User: A phenylalanine sits amid the helical binding site on my target, prefoldin subunit 4 from Saprolegniaceae. I have a 65-residue minibinder designed against that surface.

Target sequence: MLAPQQEVEVDVRKEDQDRINEFGRNNSRLADLRDELKALKDKLETLDDANTEIMMGGGDNVQLFIGESFVEVSEEYAQEYLEAQTEKANAQIEKLNAEESTLEARQEALKKVLYARFGTSINLEDK

Starting binder: MEEFLRAYNKYETAADKLLFIMQEFIGLGELVLETGDPELKKEYRELIAASEEFGRKYWEKKARQ

How do they meet?

Model: The binder's second helix lies against that residue, target Phe23, and nearby hydrophobic side chains, while its third helix follows a more polar stretch. All structures and changes in binding here come from computation, not measurement. Each candidate carries one replacement in the binder and is compared with the template, the best design so far.

User: Does Leu18Arg leave the target bound more firmly than the template does?

Model: No, about as firmly, by prediction. On helix 2, Leu18 touches target Val12, Ile20 and Phe118, whereas arginine keeps only Val12. The binder shifts, and its Gly29 backbone gains a hydrogen bond to target Asn27, which may help offset the losses. Leucine stays.

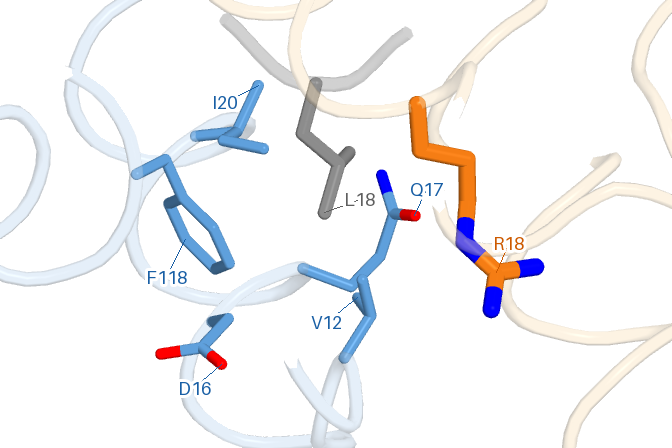
Leu18Arg is shown with the old side chain gray, the new one orange, and target residues including Val12, Ile20 and Phe118 blue. Here and below, any dashes link polar atoms that lie close in one sampled model; the text counts only contacts that most of the models share.

User: Tell me what Trp59Asp does to affinity.

Model: It lowers predicted affinity. Trp59, on helix 3, covers target Val12, Arg13 and Lys14. With aspartate the binder has no reliable placement, probably because a small, charged group cannot substitute for a broad ring.

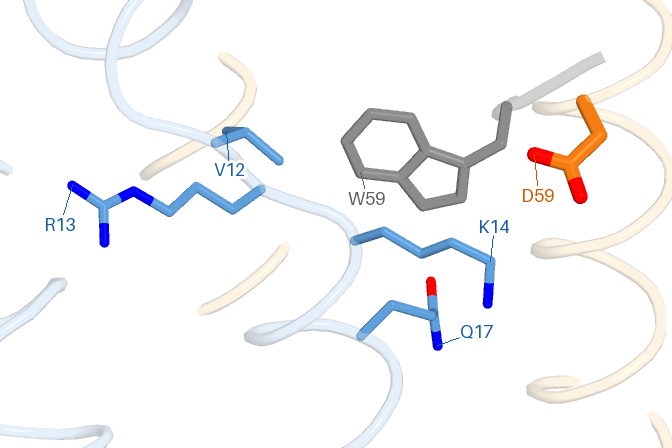
Trp59Asp is overlaid on the template's pose beside target Val12, Arg13 and Lys14.

User: After Ile26Glu, does binding go down?

Model: No, predicted binding goes up, and this candidate becomes the template. Isoleucine on helix 2 meets only target Phe23. Glutamate keeps that contact, forms a salt bridge with target Lys111 and hydrogen-bonds to target Tyr115. Its longer, flexible reach may matter as much as its charge.

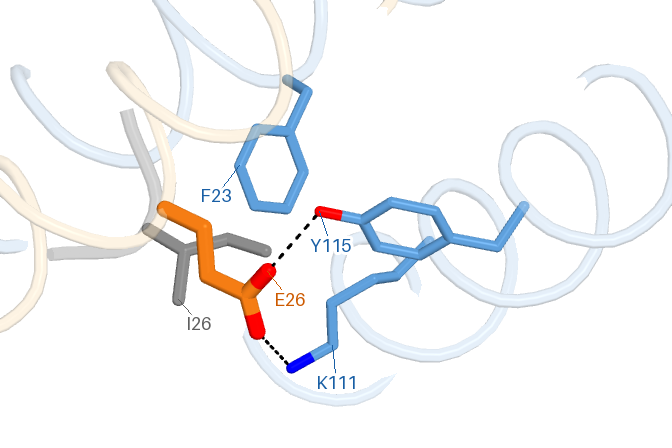
Ile26Glu appears with target Phe23, Lys111 and Tyr115.

User: Is Tyr44Phe a stronger binder than the template, or a weaker one?

Model: A weaker one, as modelled. Either ring on helix 3 rests against target Gly24, Asn27 and Ser28, but only tyrosine hydrogen-bonds to Asn27 and the Gly24 backbone. Losing the hydroxyl is the likely cost.

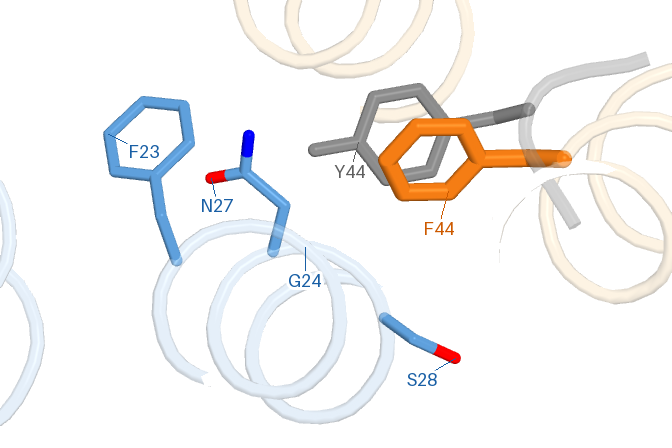
Tyr44Phe faces target Gly24, Asn27 and Ser28.

User: Does Lys41Asn tend to improve or spoil binding?

Model: It is predicted to spoil it badly. Lys41, on helix 3, forms salt bridges with target Asp32 and Asp35. Asparagine is shorter and neutral, and no dependable arrangement of the complex emerges, suggesting that this charge pairing anchors the binder.

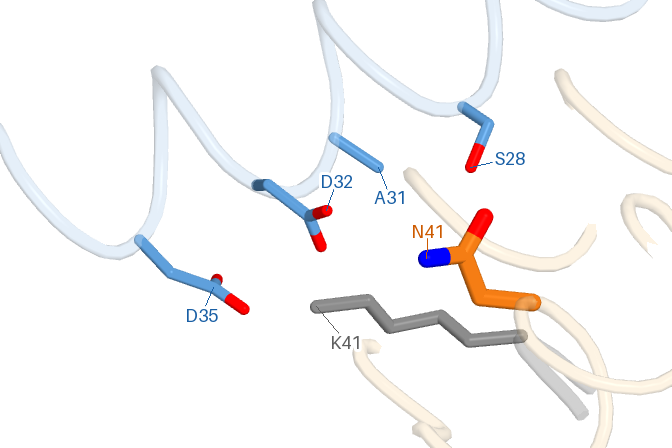
Lys41Asn is overlaid on the template's pose near target Asp32 and Asp35.

User: Does Phe25Thr hold the target more firmly?

Model: No, far less firmly in the prediction. Phe25, on helix 2, lies over target Ile20, Phe23 and Gly24, where glycine's lack of a side chain leaves room for a ring. Threonine is presumably too small to fill that space, and the binder's position becomes uncertain.

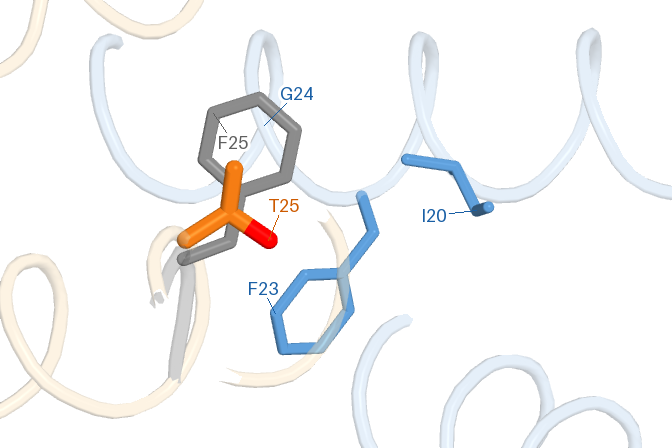
Phe25Thr is drawn with target Ile20, Phe23 and Gly24.

User: What does Gly36Asp do to affinity?

Model: Computed affinity falls sharply. Gly36, in the loop between helices 2 and 3, has no lasting target contact. Aspartate brings a negative charge close to target Asp35, so repulsion is a plausible cause, and the loop may also need glycine's flexibility.

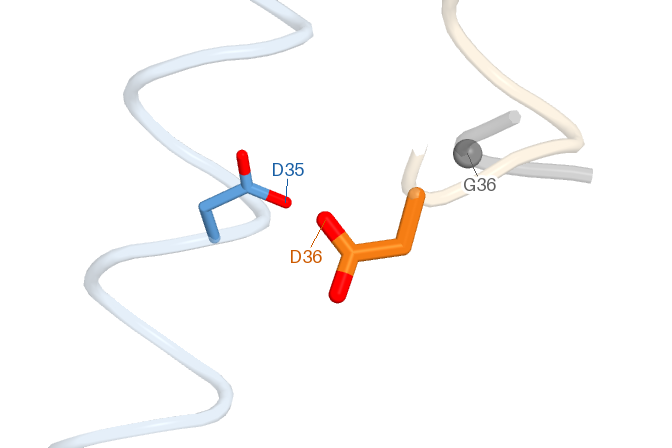
Gly36Asp sits near target Asp35.

User: Does binding drop with Glu26Trp?

Model: Yes, it is expected to drop. Tryptophan touches target Phe23, Lys111 and Leu124 but gives up the salt bridge and the link to target Tyr115. Binder Met22 also loses contact with target Phe23 and Lys111, so the bulky ring may disturb its neighbours.

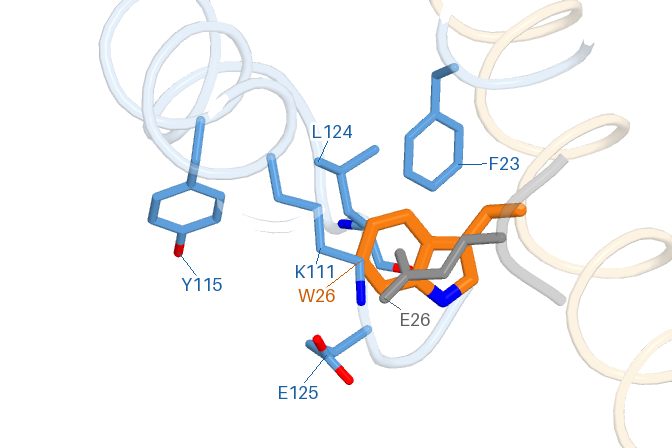
Glu26Trp appears among target Phe23, Lys111, Tyr115 and Leu124.

User: Which describes Met22Phe, stronger or weaker?

Model: Stronger, by prediction, and it becomes the template. Both side chains reach from helix 2 to target Ile20, Phe23, Lys111, Leu114 and Tyr115. With the partners unchanged, the inference is that a rigid ring fills this largely hydrophobic patch more snugly than flexible methionine.

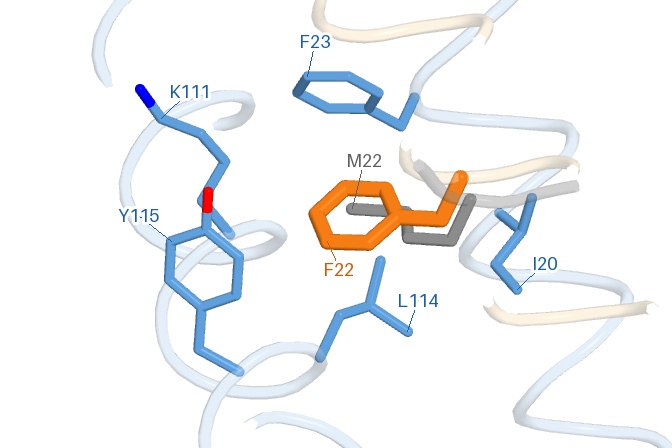
Met22Phe is shown with target Ile20, Phe23, Lys111, Leu114 and Tyr115.

User: Does Ser51Tyr help binding or harm it?

Model: It harms modelled binding greatly. Ser51, on helix 3, hydrogen-bonds to target Asn21. Tyrosine trades that bond for packing against target Gln17, Ile20 and Asn21, while the backbone of binder Phe25 loses its bond to target Asn27. The ring may be too large for this gap.

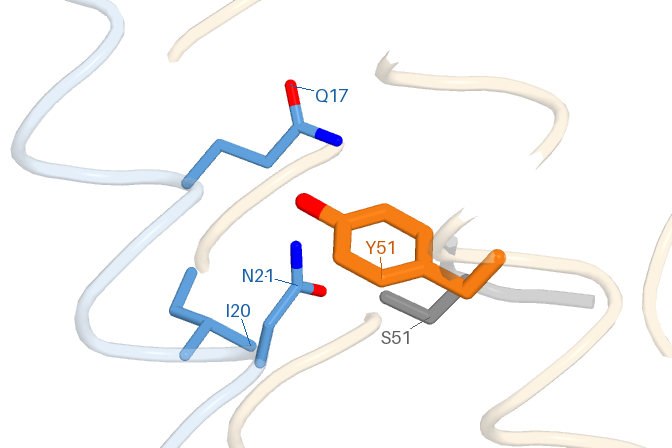
Ser51Tyr faces target Gln17, Ile20 and Asn21.

User: Is the target held more firmly with Leu19Asp?

Model: No, the predicted hold is about the same. Leu19, on helix 2, only grazes target Phe118, Ser121 and Ile122, and aspartate rests against Phe118. The position seems peripheral enough to tolerate a charge, but the template keeps leucine.

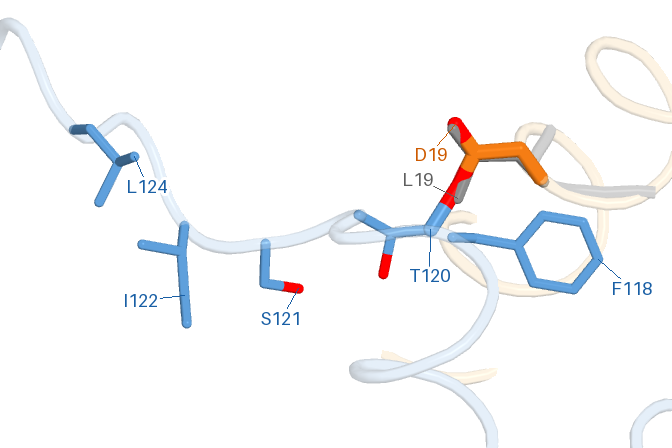
Leu19Asp lies beside target Phe118, Ser121 and Ile122.

User: Tell me how Leu18Phe affects affinity.

Model: It leaves computed affinity essentially unchanged. Phenylalanine retains leucine's contacts with target Val12, Gln17 and Ile20 but loses Phe118. The extra bulk finds no new partner and is not carried forward.

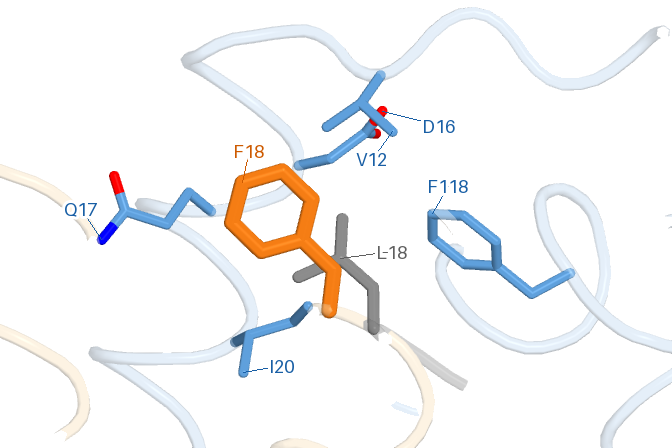
Leu18Phe is drawn with target Val12, Gln17, Ile20 and Phe118.

User: After Glu26Met, does binding go down?

Model: No, it is predicted to stay level. In the current template, glutamate touches target Phe23 and hydrogen-bonds to Tyr115, with the earlier salt bridge absent. Methionine lies against both residues, suggesting that a slender chain of sufficient reach serves with or without charge. Glutamate stays.

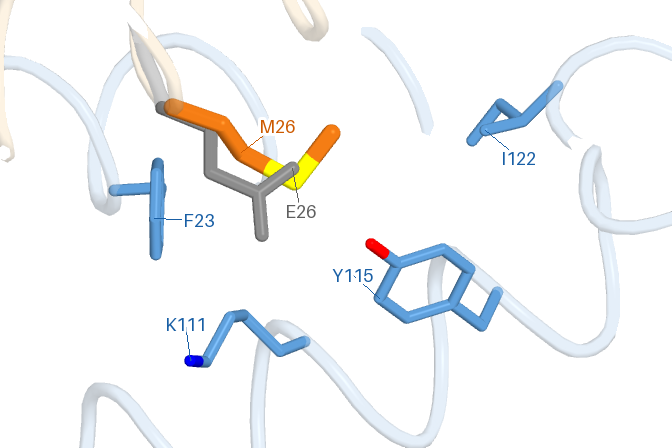
Glu26Met appears with target Phe23, Lys111 and Tyr115.

User: Is Thr13Asn a stronger binder or a weaker one?

Model: Neither; it is modelled as roughly equivalent. Thr13, in the loop before helix 2, touches target Glu9, whereas asparagine has no steady partner. That outlying contact apparently contributes little, and the template is unchanged.

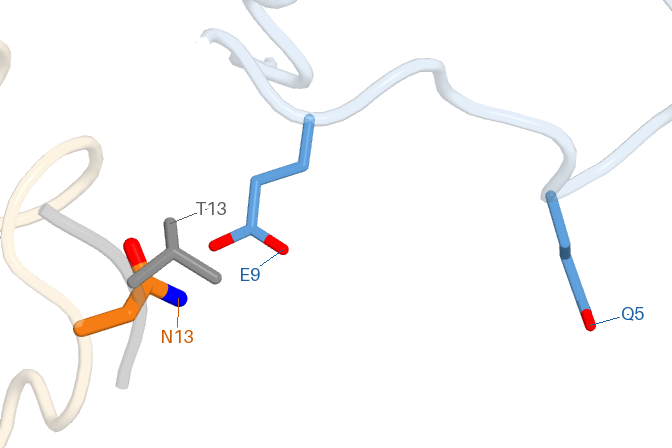
Thr13Asn is shown near target Gln5 and Glu9.

User: Does Ala14Tyr tend to improve or spoil binding?

Model: It improves predicted binding and joins the template. Alanine, at the start of helix 2, touches target Val12. Tyrosine instead hydrogen-bonds to target Gln17. Binder Trp59 also gains a bond to that glutamine, and binder Leu19 settles against target Phe118, so the benefit may be spread across this end of the interface.

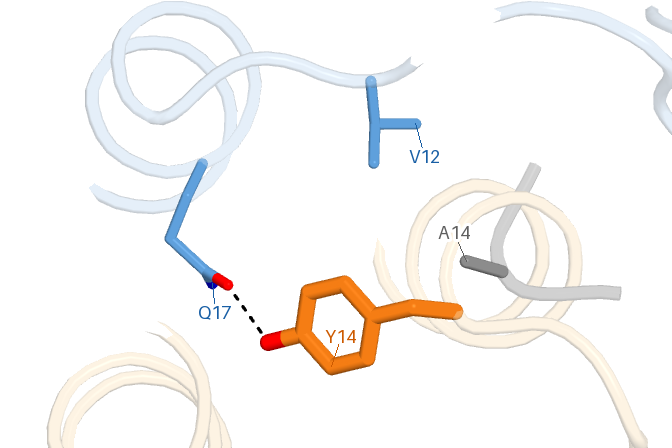
Ala14Tyr sits beside target Val12 and Gln17.

User: Does Asp16Ile give a firmer grip on the target?

Model: No, the computed grip is much the same, so aspartate stays. On helix 2, it sits near the like charge of target Glu7 but hydrogen-bonds to the backbone of target Val8. Isoleucine removes both interactions and leans on Val8, so gains and losses may cancel.

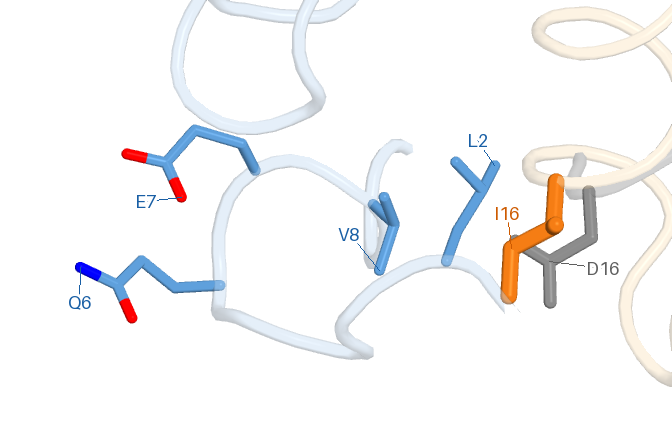
Asp16Ile is drawn with target Gln6, Glu7 and Val8.

User: What does Glu52Ser do to affinity?

Model: It leaves predicted affinity about where it is. Glu52, on helix 3, touches target Asn21 and forms a salt bridge with target Arg25, while serine merely brushes Asn21. The contacts do not explain why losing this bridge costs so little. The template keeps glutamate.

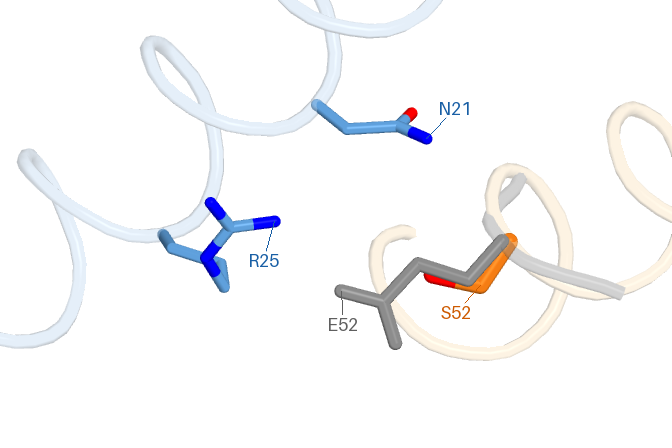
Glu52Ser faces target Asn21 and Arg25.

User: Does binding fall with Leu18Tyr?

Model: Yes, modelled binding falls steeply. Tyrosine keeps target Val12 and Ile20, loses Gln17 and Phe118, and meets the target's Asp16. Since phenylalanine and arginine are tolerated in earlier templates, neither size nor polarity alone explains it. Perhaps a hydroxyl on a rigid ring fits poorly, especially with binder Tyr14 now nearby.

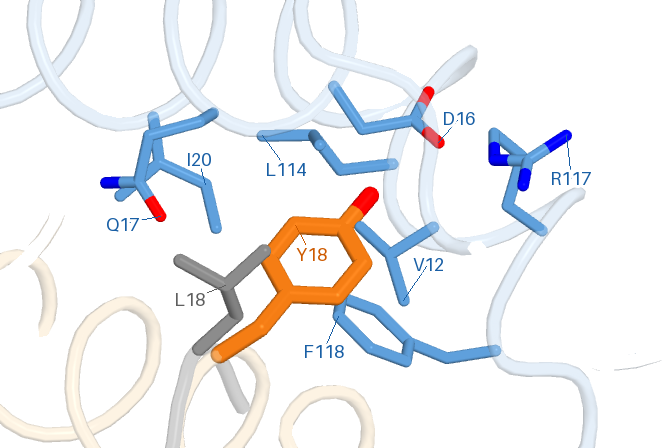
Leu18Tyr appears among target Val12, Asp16, Gln17, Ile20 and Phe118.

User: Is Trp59Phe stronger or weaker than the template?

Model: Neither; expected binding is about equal, and tryptophan stays. Phenylalanine covers the same target residues, Val12, Arg13, Lys14 and Gln17, without the hydrogen bond to Gln17. An aromatic face seems sufficient, though a new salt bridge from binder Lys62 to target Asp11 may also compensate.

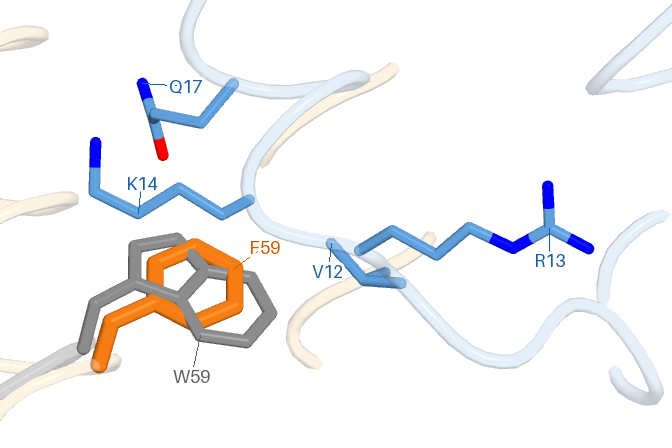
Trp59Phe is shown with target Val12, Arg13, Lys14 and Gln17.

User: Which design comes out best overall?

Model: The template carrying Ala14Tyr/Met22Phe/Ile26Glu. It is predicted to bind far better than the starting design, and its interface is modelled with confidence.

Its sequence: MEEFLRAYNKYETYADKLLFIFQEFEGLGELVLETGDPELKKEYRELIAASEEFGRKYWEKKARQ

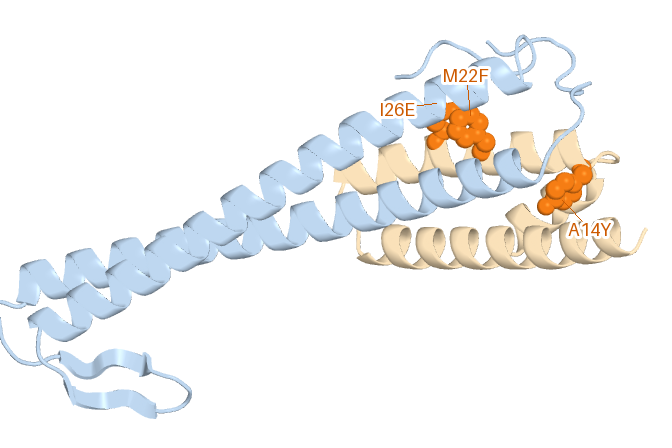
The whole complex shows the target in pale blue and the binder in pale orange, with Ala14Tyr/Met22Phe/Ile26Glu as orange spheres.

User: What does this target want from a binder?

Model: The predictions favor an aromatic core, with binder Phe22 and Phe25 against the patch around target Ile20 and Phe23. Beside it, binder position 26 suits a long, slender side chain, glutamate or methionine, that reaches target Tyr115.

Around that core they favor specific polar partners: binder Lys41 for target Asp32 and Asp35, binder Tyr44 for target Asn27 and the Gly24 backbone, the small binder Ser51 for target Asn21, and binder Tyr14 for target Gln17. Binder position 59 suits an aromatic ring, while positions 13, 16, 19 and 52 tolerate the replacements tried.

On the binder, the predictions argue against shrinking Phe25, neutralizing Lys41 or removing the Tyr44 hydroxyl. They also disfavor aspartate at 36 or 59, tryptophan at 26, and tyrosine at 18 or 51. A larger side chain appears to pay only where the target offers both room and a suitable partner.